The starting design is a helical minibinder of 89 residues, and its target is bacterial ribosome-binding factor A.

Target sequence: MGMTQAEALAERLKQEAKRLYAPVLIRVSLEAYPNDDGADIYIYAPKKFSDMLLSKLKIAREQFLKTAKVDKDKLRIFMEDAENMSPELKERLMAEQPKE

Starting design: MSEKEKETKEELKDFAEFVVEEIEANGLTQRQVSRIISLFAESNEDVKDSYYSRFASKFKDVVESYFKNKQSLDELLAAFKEVIEKLFN

Predicted structure:
């Protein structure tokens, strides 16, 4: 079974966030959409970049949705202060980062 | 120097330290550091005549030299601080 369309778009948003701020940590969750095509993206970054990063990601989301059948209300972006991460989540996301 | 200028100068010093720490912690490339500098400048771009809009090019030049000449992180931080002093003098 391949990725859903929402998952694929979430991955594109993840790559855009990493392009904008390479140390960013990201968690994608499908739990809110058990019977639907949707994804929630949690972006963990320093508070000083939060507003600008969100603004740029909203623009990117708008562009990505032009050719997709996913409702924008089902591709949600949540900005989180990296200082509020549990140590366990931070350690897991850091270990999962690609080096390339 | 006004109180607002003193606050901005300190914020740029804090940002310089932040950049150095991020390079060490994450092994950032020159391109990645340049993007972080741009993101910070854009996050603080509220008027065209602010010190925030003027620092980015000079910080990027310092970063380029750091990577080209294989400088130490201490040298990078010192170079950032020198740029900051020149901006406010």
């Amino acid at each position: 079974m391949g990725m859903t369309q929402a998952e694929a778009l979430a991955e594109r948003l993840k790559q855009e966030a990493k392009r904008l701020y390479a140390p960013v940590l990201i968690r994608v969750s499908l739990e809110a959409y058990p019977n639907d095509d949707g994804a929630d993206i949690y972006i963990y970054a320093p508070k000083k970049f939060s507003d600008m990063l969100l603004s740029k990601l909203k623009i990117a989301r708008e562009q990505f949705l032009k050719t997709a059948k996913v409702d924008k209300d089902k591709l949600r972006i949540f900005m989180e202060d990296a200082e509020n991460m549990s140590p366990e989540l931070k350690e897991r996301l850091m270990a999962e980062q690609p080096k390339e | 120097m006004s109180e607002k200028e003193k606050e901005t100068k300190e914020e740029l010093k804090d940002f310089a330290e932040f950049v150095v720490e991020e390079i060490e912690a994450n092994g950032l490339t020159q391109r990645q550091v340049s993007r972080i500098i741009s993101l910070f400048a854009e996050s603080n771009e509220d008027v065209k005549d602010s010190y925030y809009s003027r620092f980015a090019s000079k910080f990027k030049d310092v970063v380029e030299s750091y990577f080209k000449n294989k400088q130490s992180l201490d040298e990078l931080l010192a170079a950032f601080k020198e740029v900051i002093e020149k901006l406010f003098n």

The binder's first two helices and their connecting loop lie against a target loop (Y21, A22, P23) and a helical face (K48, F49, M52, K56). Binder L39 reaches both. All structures and binding outcomes here are computed, not measured.

Each step makes mutations in the template, the best binder so far. Residues belong to the binder unless marked as the target's.

## Step 1

Problem: Up, down or flat: predicted binding after F to M at position 18, F to V at position 40 and E to R at position 42?

Solution: Far down, with no reliable pose. The template's F18 and F40 both touch target F49, and E42 forms a salt bridge with target K56. Removing the rings while turning that attraction into repulsion may be too much, though the effects cannot be separated.

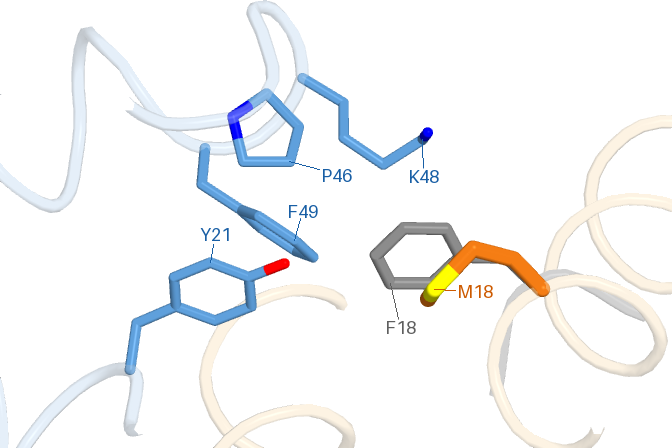
Position 18, F (gray) to M (orange), overlaid on the template's pose near target Y21, P46, K48 and F49 (blue). The close-ups each come from a single predicted structure, whose polar contacts are dashed; the text counts only contacts that most of the models share.

## Step 2

Problem: If you tried E to M at position 22 and L to W at position 39, what would you predict for binding?

Solution: A steep decline, and the binder cannot be placed with confidence. E22 only grazes the target loop, but L39 sits among target Y21, F49, M52 and K56, where tryptophan may be too bulky.

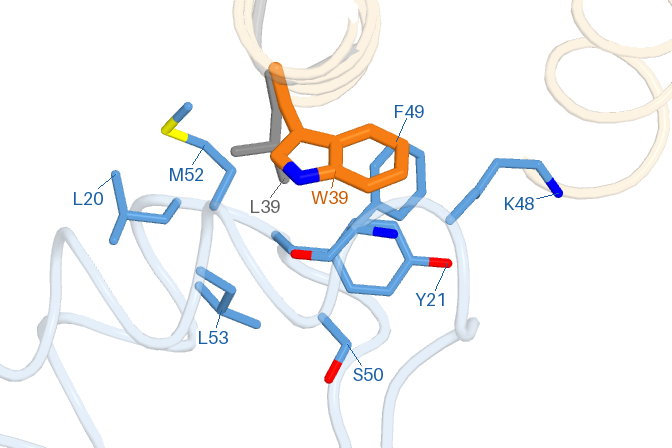
L to W at position 39, overlaid near target Y21, F49 and M52.

## Step 3

Problem: Say what E to R at position 22, L to Y at position 28 and Q to R at position 32 do to the modelled interaction.

Solution: They loosen it greatly, leaving the pose uncertain. L28 rests on target P23 and Q32 on target A22. Larger side chains may crowd this loop.

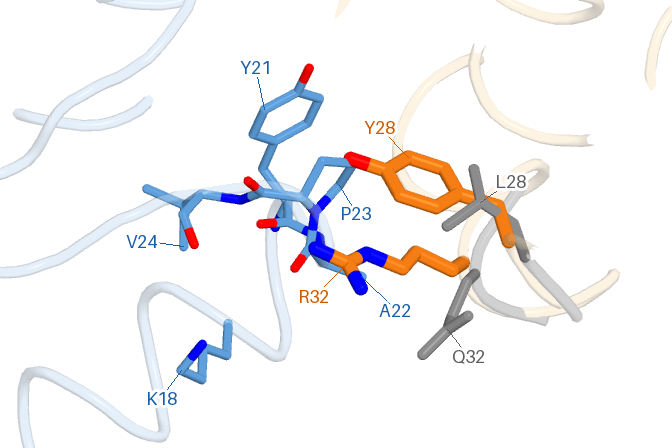
Q to R at position 32 and L to Y at position 28, overlaid near target A22 and P23.

## Step 4

Problem: If we introduce E to L at position 22 and F to L at position 40, should we expect the binder to improve?

Solution: No, expect a large decline, with no dependable pose. F40 lies against target K48 and F49. Leucine may fit there less well, or losing the polar E22 beside the loop may be responsible.

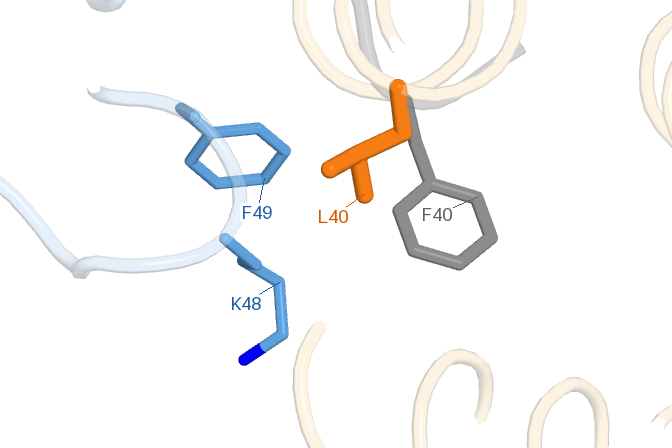
F to L at position 40, overlaid near target K48 and F49.

## Step 5

Problem: Does predicted binding go up, go down or stay flat after L to I at position 28, F to L at position 40 and E to R at position 42?

Solution: Sharply down, without a clear docking position. The mutations alter side chains touching target P23 and F49. Arginine also brings a positive charge toward target K56, a plausible cost shared with step 1.

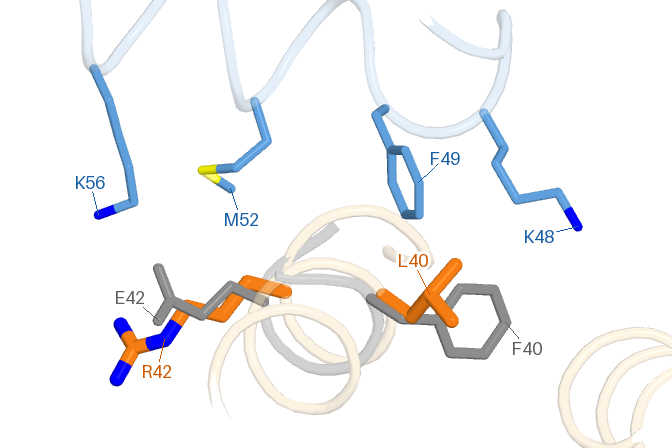
E to R at position 42 and F to L at position 40, with target K48, F49, M52 and K56.

## Step 6

Problem: What binding outcome would you anticipate from E to R at position 22 and L to R at position 39?

Solution: A large predicted decline, with the pose unresolved. Arginine at position 39 would put a charge among target Y21, F49 and M52, close to the positive target K56. That likely suits the site poorly, although E22 changes too.

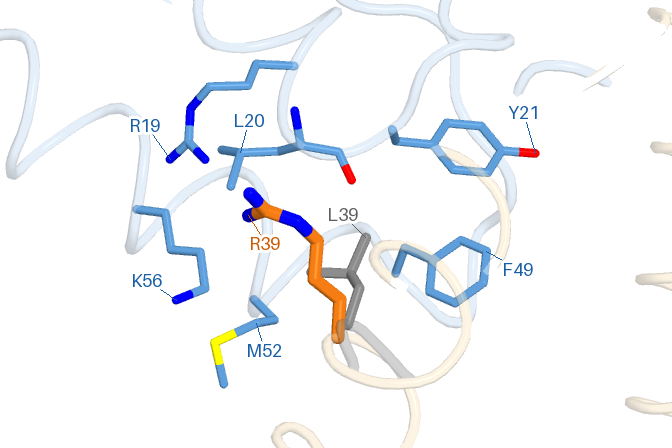
L to R at position 39, overlaid near target Y21, F49, M52 and K56.

## Step 7

Problem: Say how F to Y at position 18 and E to L at position 22 affect the computed interaction.

Solution: They loosen it severely, and no trustworthy pose emerges. F18 touches target Y21, P46 and F49, where an added hydroxyl may lack a partner. Leucine at position 22 also appears in step 4, so it is equally suspect.

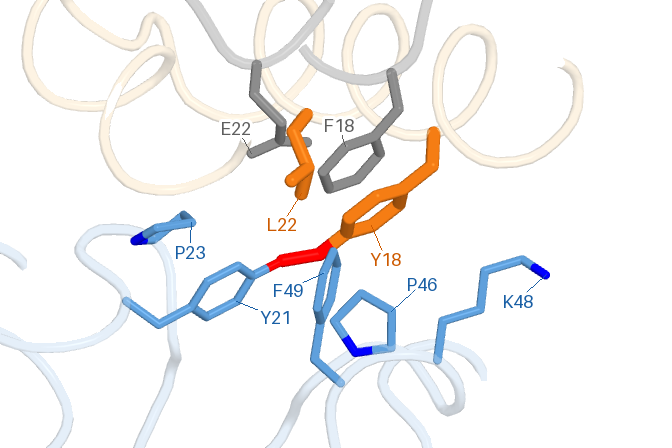
F to Y at position 18 and E to L at position 22, with target Y21, P23, P46 and F49.

## Step 8

Problem: Should we expect improvement from K to L at position 13, F to M at position 40 and S to V at position 43?

Solution: Yes, improvement is predicted, and this becomes the template. Where S43 only brushes the target, V43 packs against target F49 and M52, plausibly filling out a hydrophobic patch. M40 keeps target F49 but gives up target K48. Elsewhere, E22 settles against target P23 and L39 reaches target L53. Position 13 makes no lasting contact either way, and the credit cannot be divided.

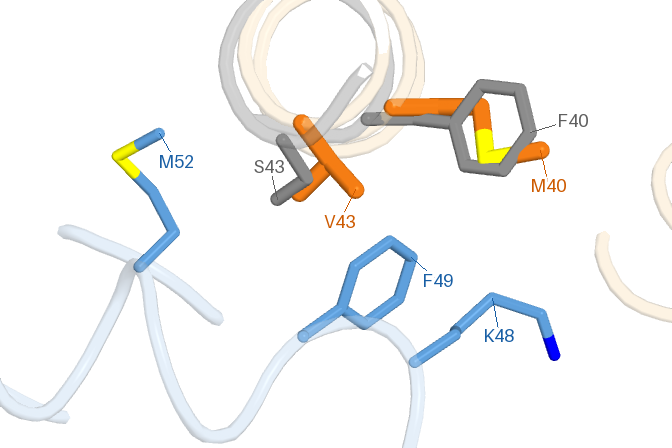
S to V at position 43 and F to M at position 40, with target K48, F49 and M52.

## Step 9

Problem: Up, down or flat: computed binding after I to M at position 36, S to E at position 53 and Y to F at position 66?

Solution: Far down, with no convincing pose. Of these, only I36 steadily touches the target, at Y21 and P23, and methionine may match that loop less well. The other mutations, in the third helix, could act through the binder's fold.

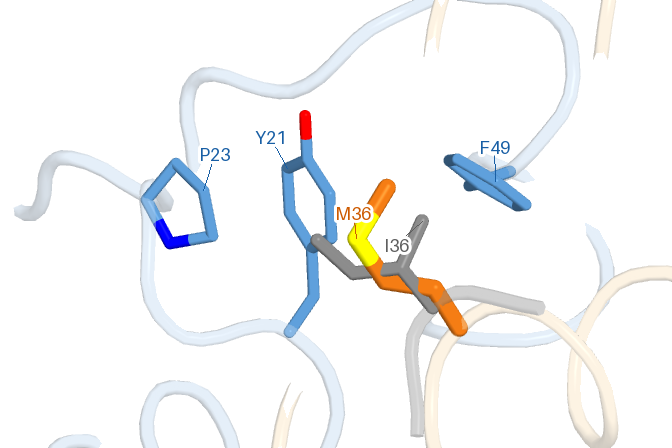
I to M at position 36, with target Y21, P23 and F49.

## Step 10

Problem: If you tried F to M at position 18, L to V at position 28 and V to A at position 43, what would you predict?

Solution: A steep decline, leaving the placement uncertain. Every side chain shrinks, probably thinning the packing against both target P23 and the patch at target F49 and M52.

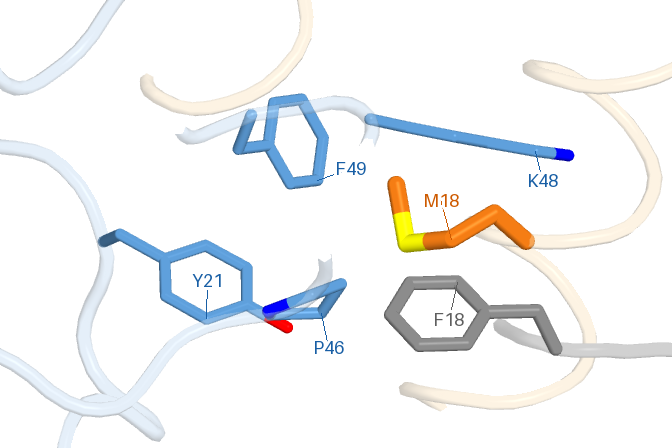
F to M at position 18, with target Y21, P46, K48 and F49.

## Step 11

Problem: Say what F to E at position 18, M to Q at position 40 and V to S at position 43 do to the predicted interaction.

Solution: They loosen it greatly. E18 trades target Y21 for target K48, while Q40 and S43 touch target M52 but lose target F49. On the target loop, E22 and I36 leave P23 and Q32 leaves A22. New contacts appear (D14 with target K48, F15 with target F49, and a hydrogen bond from E22 to target Y21), but they apparently cannot offset polar groups on a hydrophobic patch.

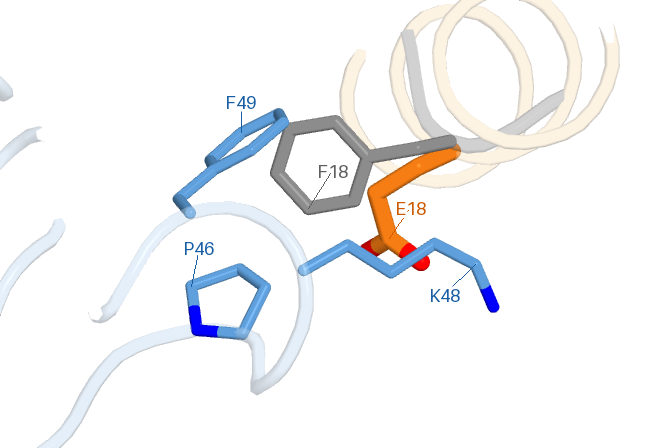
F to E at position 18, with the template overlaid on the new pose near target P46, K48 and F49.

## Step 12

Problem: If we introduce F to M at position 18 and R to N at position 35, should we expect the binder to improve?

Solution: Yes, the prediction improves, and both mutations enter the template. R35 holds a positive charge near target R19, whereas neutral N35 hydrogen-bonds to that residue's backbone, likely replacing repulsion with attraction. M18 loses target Y21 and P46 but keeps target F49, which F15 now also touches. L28 eases off target P23. Methionine at position 18 is thus tolerated here, despite steps 1 and 10, though not shown to help by itself.

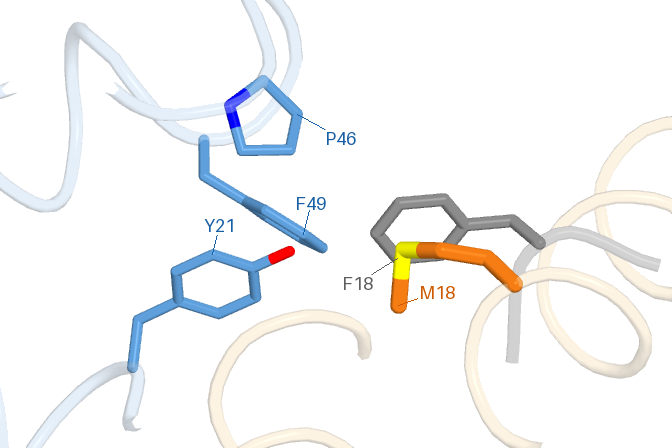
F to M at position 18, with target Y21, P46 and F49.

## Step 13

Problem: Up, down or flat: predicted binding after N to F at position 26, R to E at position 31 and E to D at position 42?

Solution: Up, and the template takes all three. F26 keeps the contact with target P23 and extends to target M94, both suitable nonpolar partners for a ring. The shorter D42 retains the salt bridge to target K56 and packs against it and target M52. E22 now packs against and hydrogen-bonds to target Y21. Position 31 has no steady target contact before or after, so contacts do not explain any part it plays.

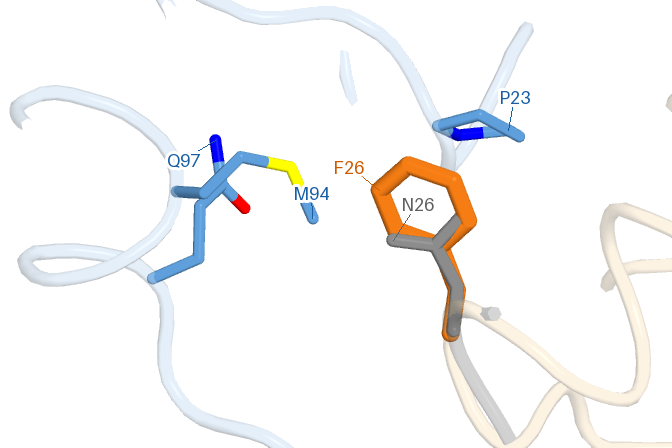
N to F at position 26, with target P23, M94 and Q97.

## Step 14

Problem: What would you anticipate for binding with E to Y at position 22, F to T at position 26 and I to L at position 36?

Solution: A large predicted decline. Y22 preserves the contacts of E22, including the hydrogen bond to target Y21. However, T26 loses target P23 and M94, and L36 keeps target Y21 but loses target P23. Uncovering that proline is a plausible cause.

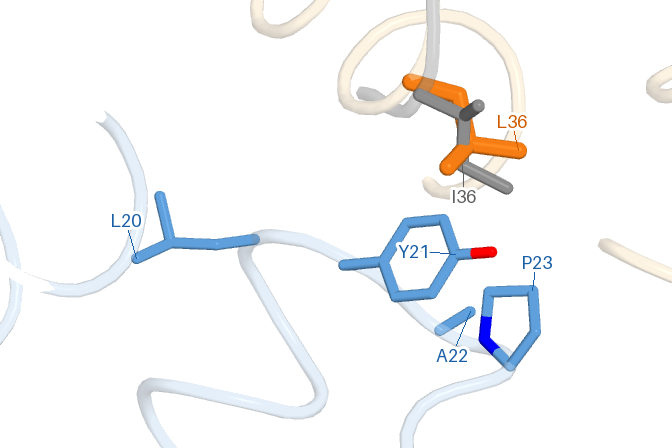
I to L at position 36, with target L20, Y21, A22 and P23.

## Step 15

Problem: Say what F to M at position 15, M to W at position 18 and E to W at position 22 do to the modelled interaction.

Solution: They loosen it drastically, and the pose becomes unreliable. F15 and M18 rest on target F49, and E22 engages target Y21 and P23. Two tryptophans a helical turn apart may overfill this space.

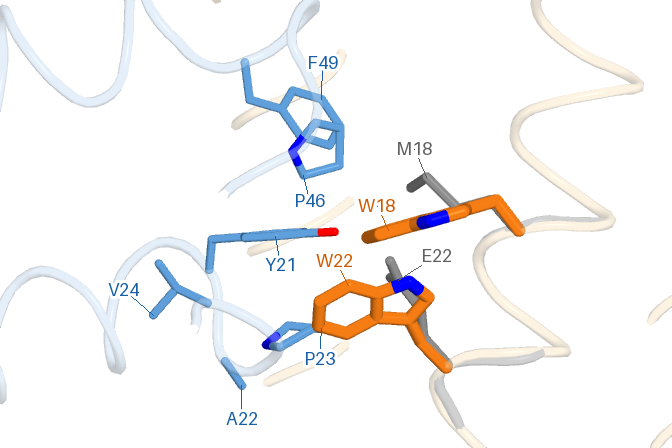
E to W at position 22 and M to W at position 18, overlaid near target Y21, P23, P46 and F49.

## Step 16

Problem: Should we expect improvement from E to Y at position 22 and L to I at position 28?

Solution: No, expect a steep decline, with no secure pose. Tyrosine can reproduce the contacts of E22, as in step 14, and L28 now only skims target A22 and P23. Contacts do not explain this result, though L28 might help shape the binder's own loop.

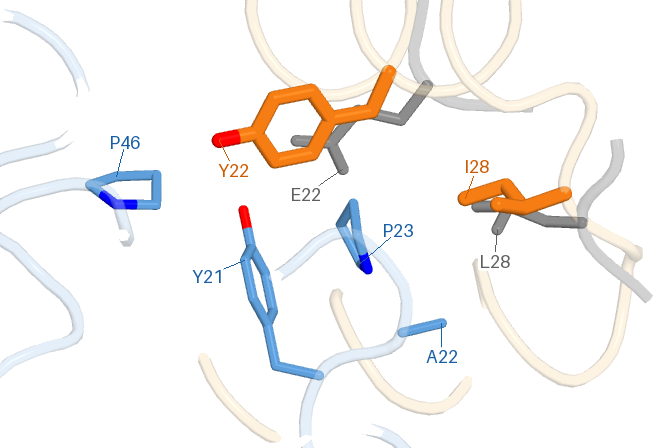
E to Y at position 22 and L to I at position 28, with target Y21, A22 and P23.

## Step 17

Problem: Up, down or flat: computed binding after L to A at position 28 and Q to I at position 32?

Solution: Far down, without a well-defined pose. Q32 lies against target A22, where a branched, nonpolar isoleucine may fit poorly. Alanine could also remove support from the binder's loop.

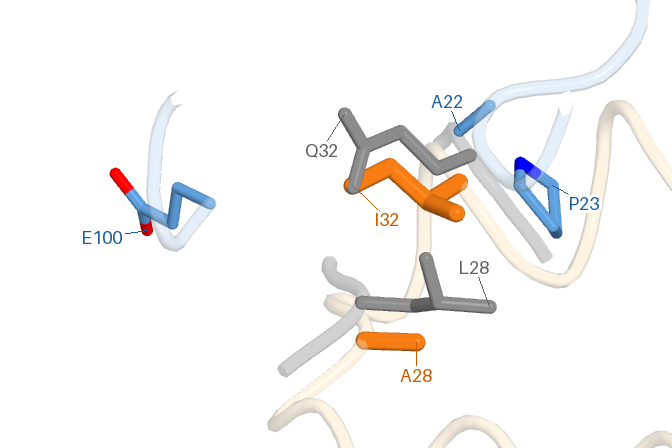
Q to I at position 32 and L to A at position 28, with target A22 and P23.

## Step 18

Problem: If you tried Q to W at position 32 and L to E at position 39, what would you predict for binding?

Solution: A severe decline, with no credible placement. L39 nestles among target Y21, F49, M52 and L53, so burying a carboxylate there is probably costly. Tryptophan may also crowd target A22.

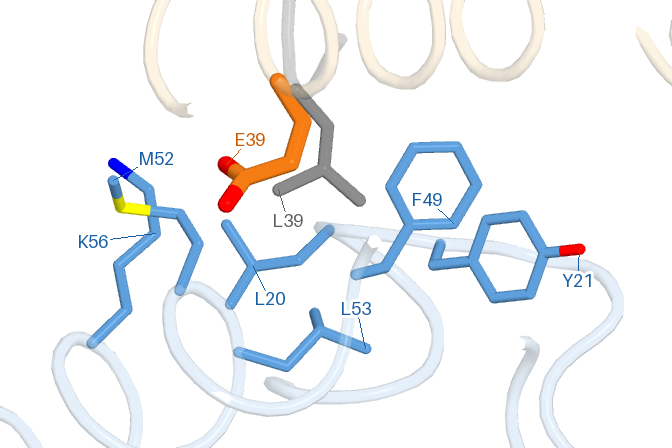
L to E at position 39, overlaid near target Y21, F49, M52 and L53.

## What the target wants

The best design is the template from step 13, which carries the mutations of steps 8, 12 and 13. It is predicted to bind far better than the start, with a confidently modelled interface.

Final design: MSEKEKETKEELLDFAEMVVEEIEAFGLTQEQVSNIISLMADVNEDVKDSYYSRFASKFKDVVESYFKNKQSLDELLAAFKEVIEKLFN

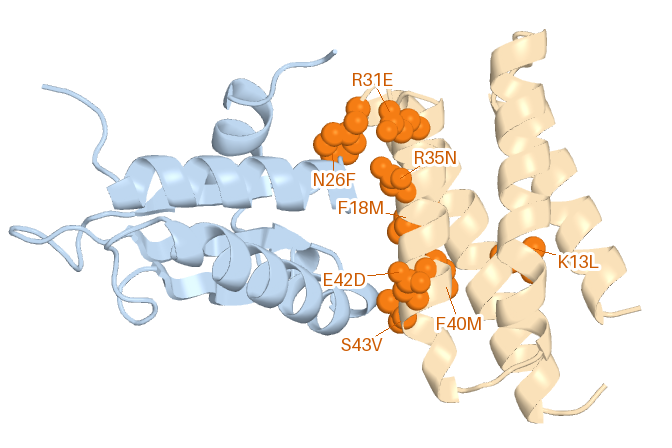
The final complex, with the target pale blue, the binder pale orange and side chains that differ from the start as orange spheres.

The predictions favor nonpolar cover for the patch around target F49 and M52, supplied by F15, M18, L39, M40 and V43. At the target's loop, they favor I36 against Y21 and P23, an aromatic F26 spanning P23 and M94, a hydrogen-bonding E22 beside Y21, and Q32 against A22. At the edges, they favor neutral N35 by the backbone of target R19 and an acidic residue at position 42 facing target K56.

They disfavor charge or extra bulk at position 39, polar or smaller replacements for V43, and positive charges facing target R19 or K56. Every variant replacing E22, L28, Q32, I36 or L39 fares far worse, even with conservative substitutions. Because mutations always come in groups, these preferences remain inferences about the individual positions.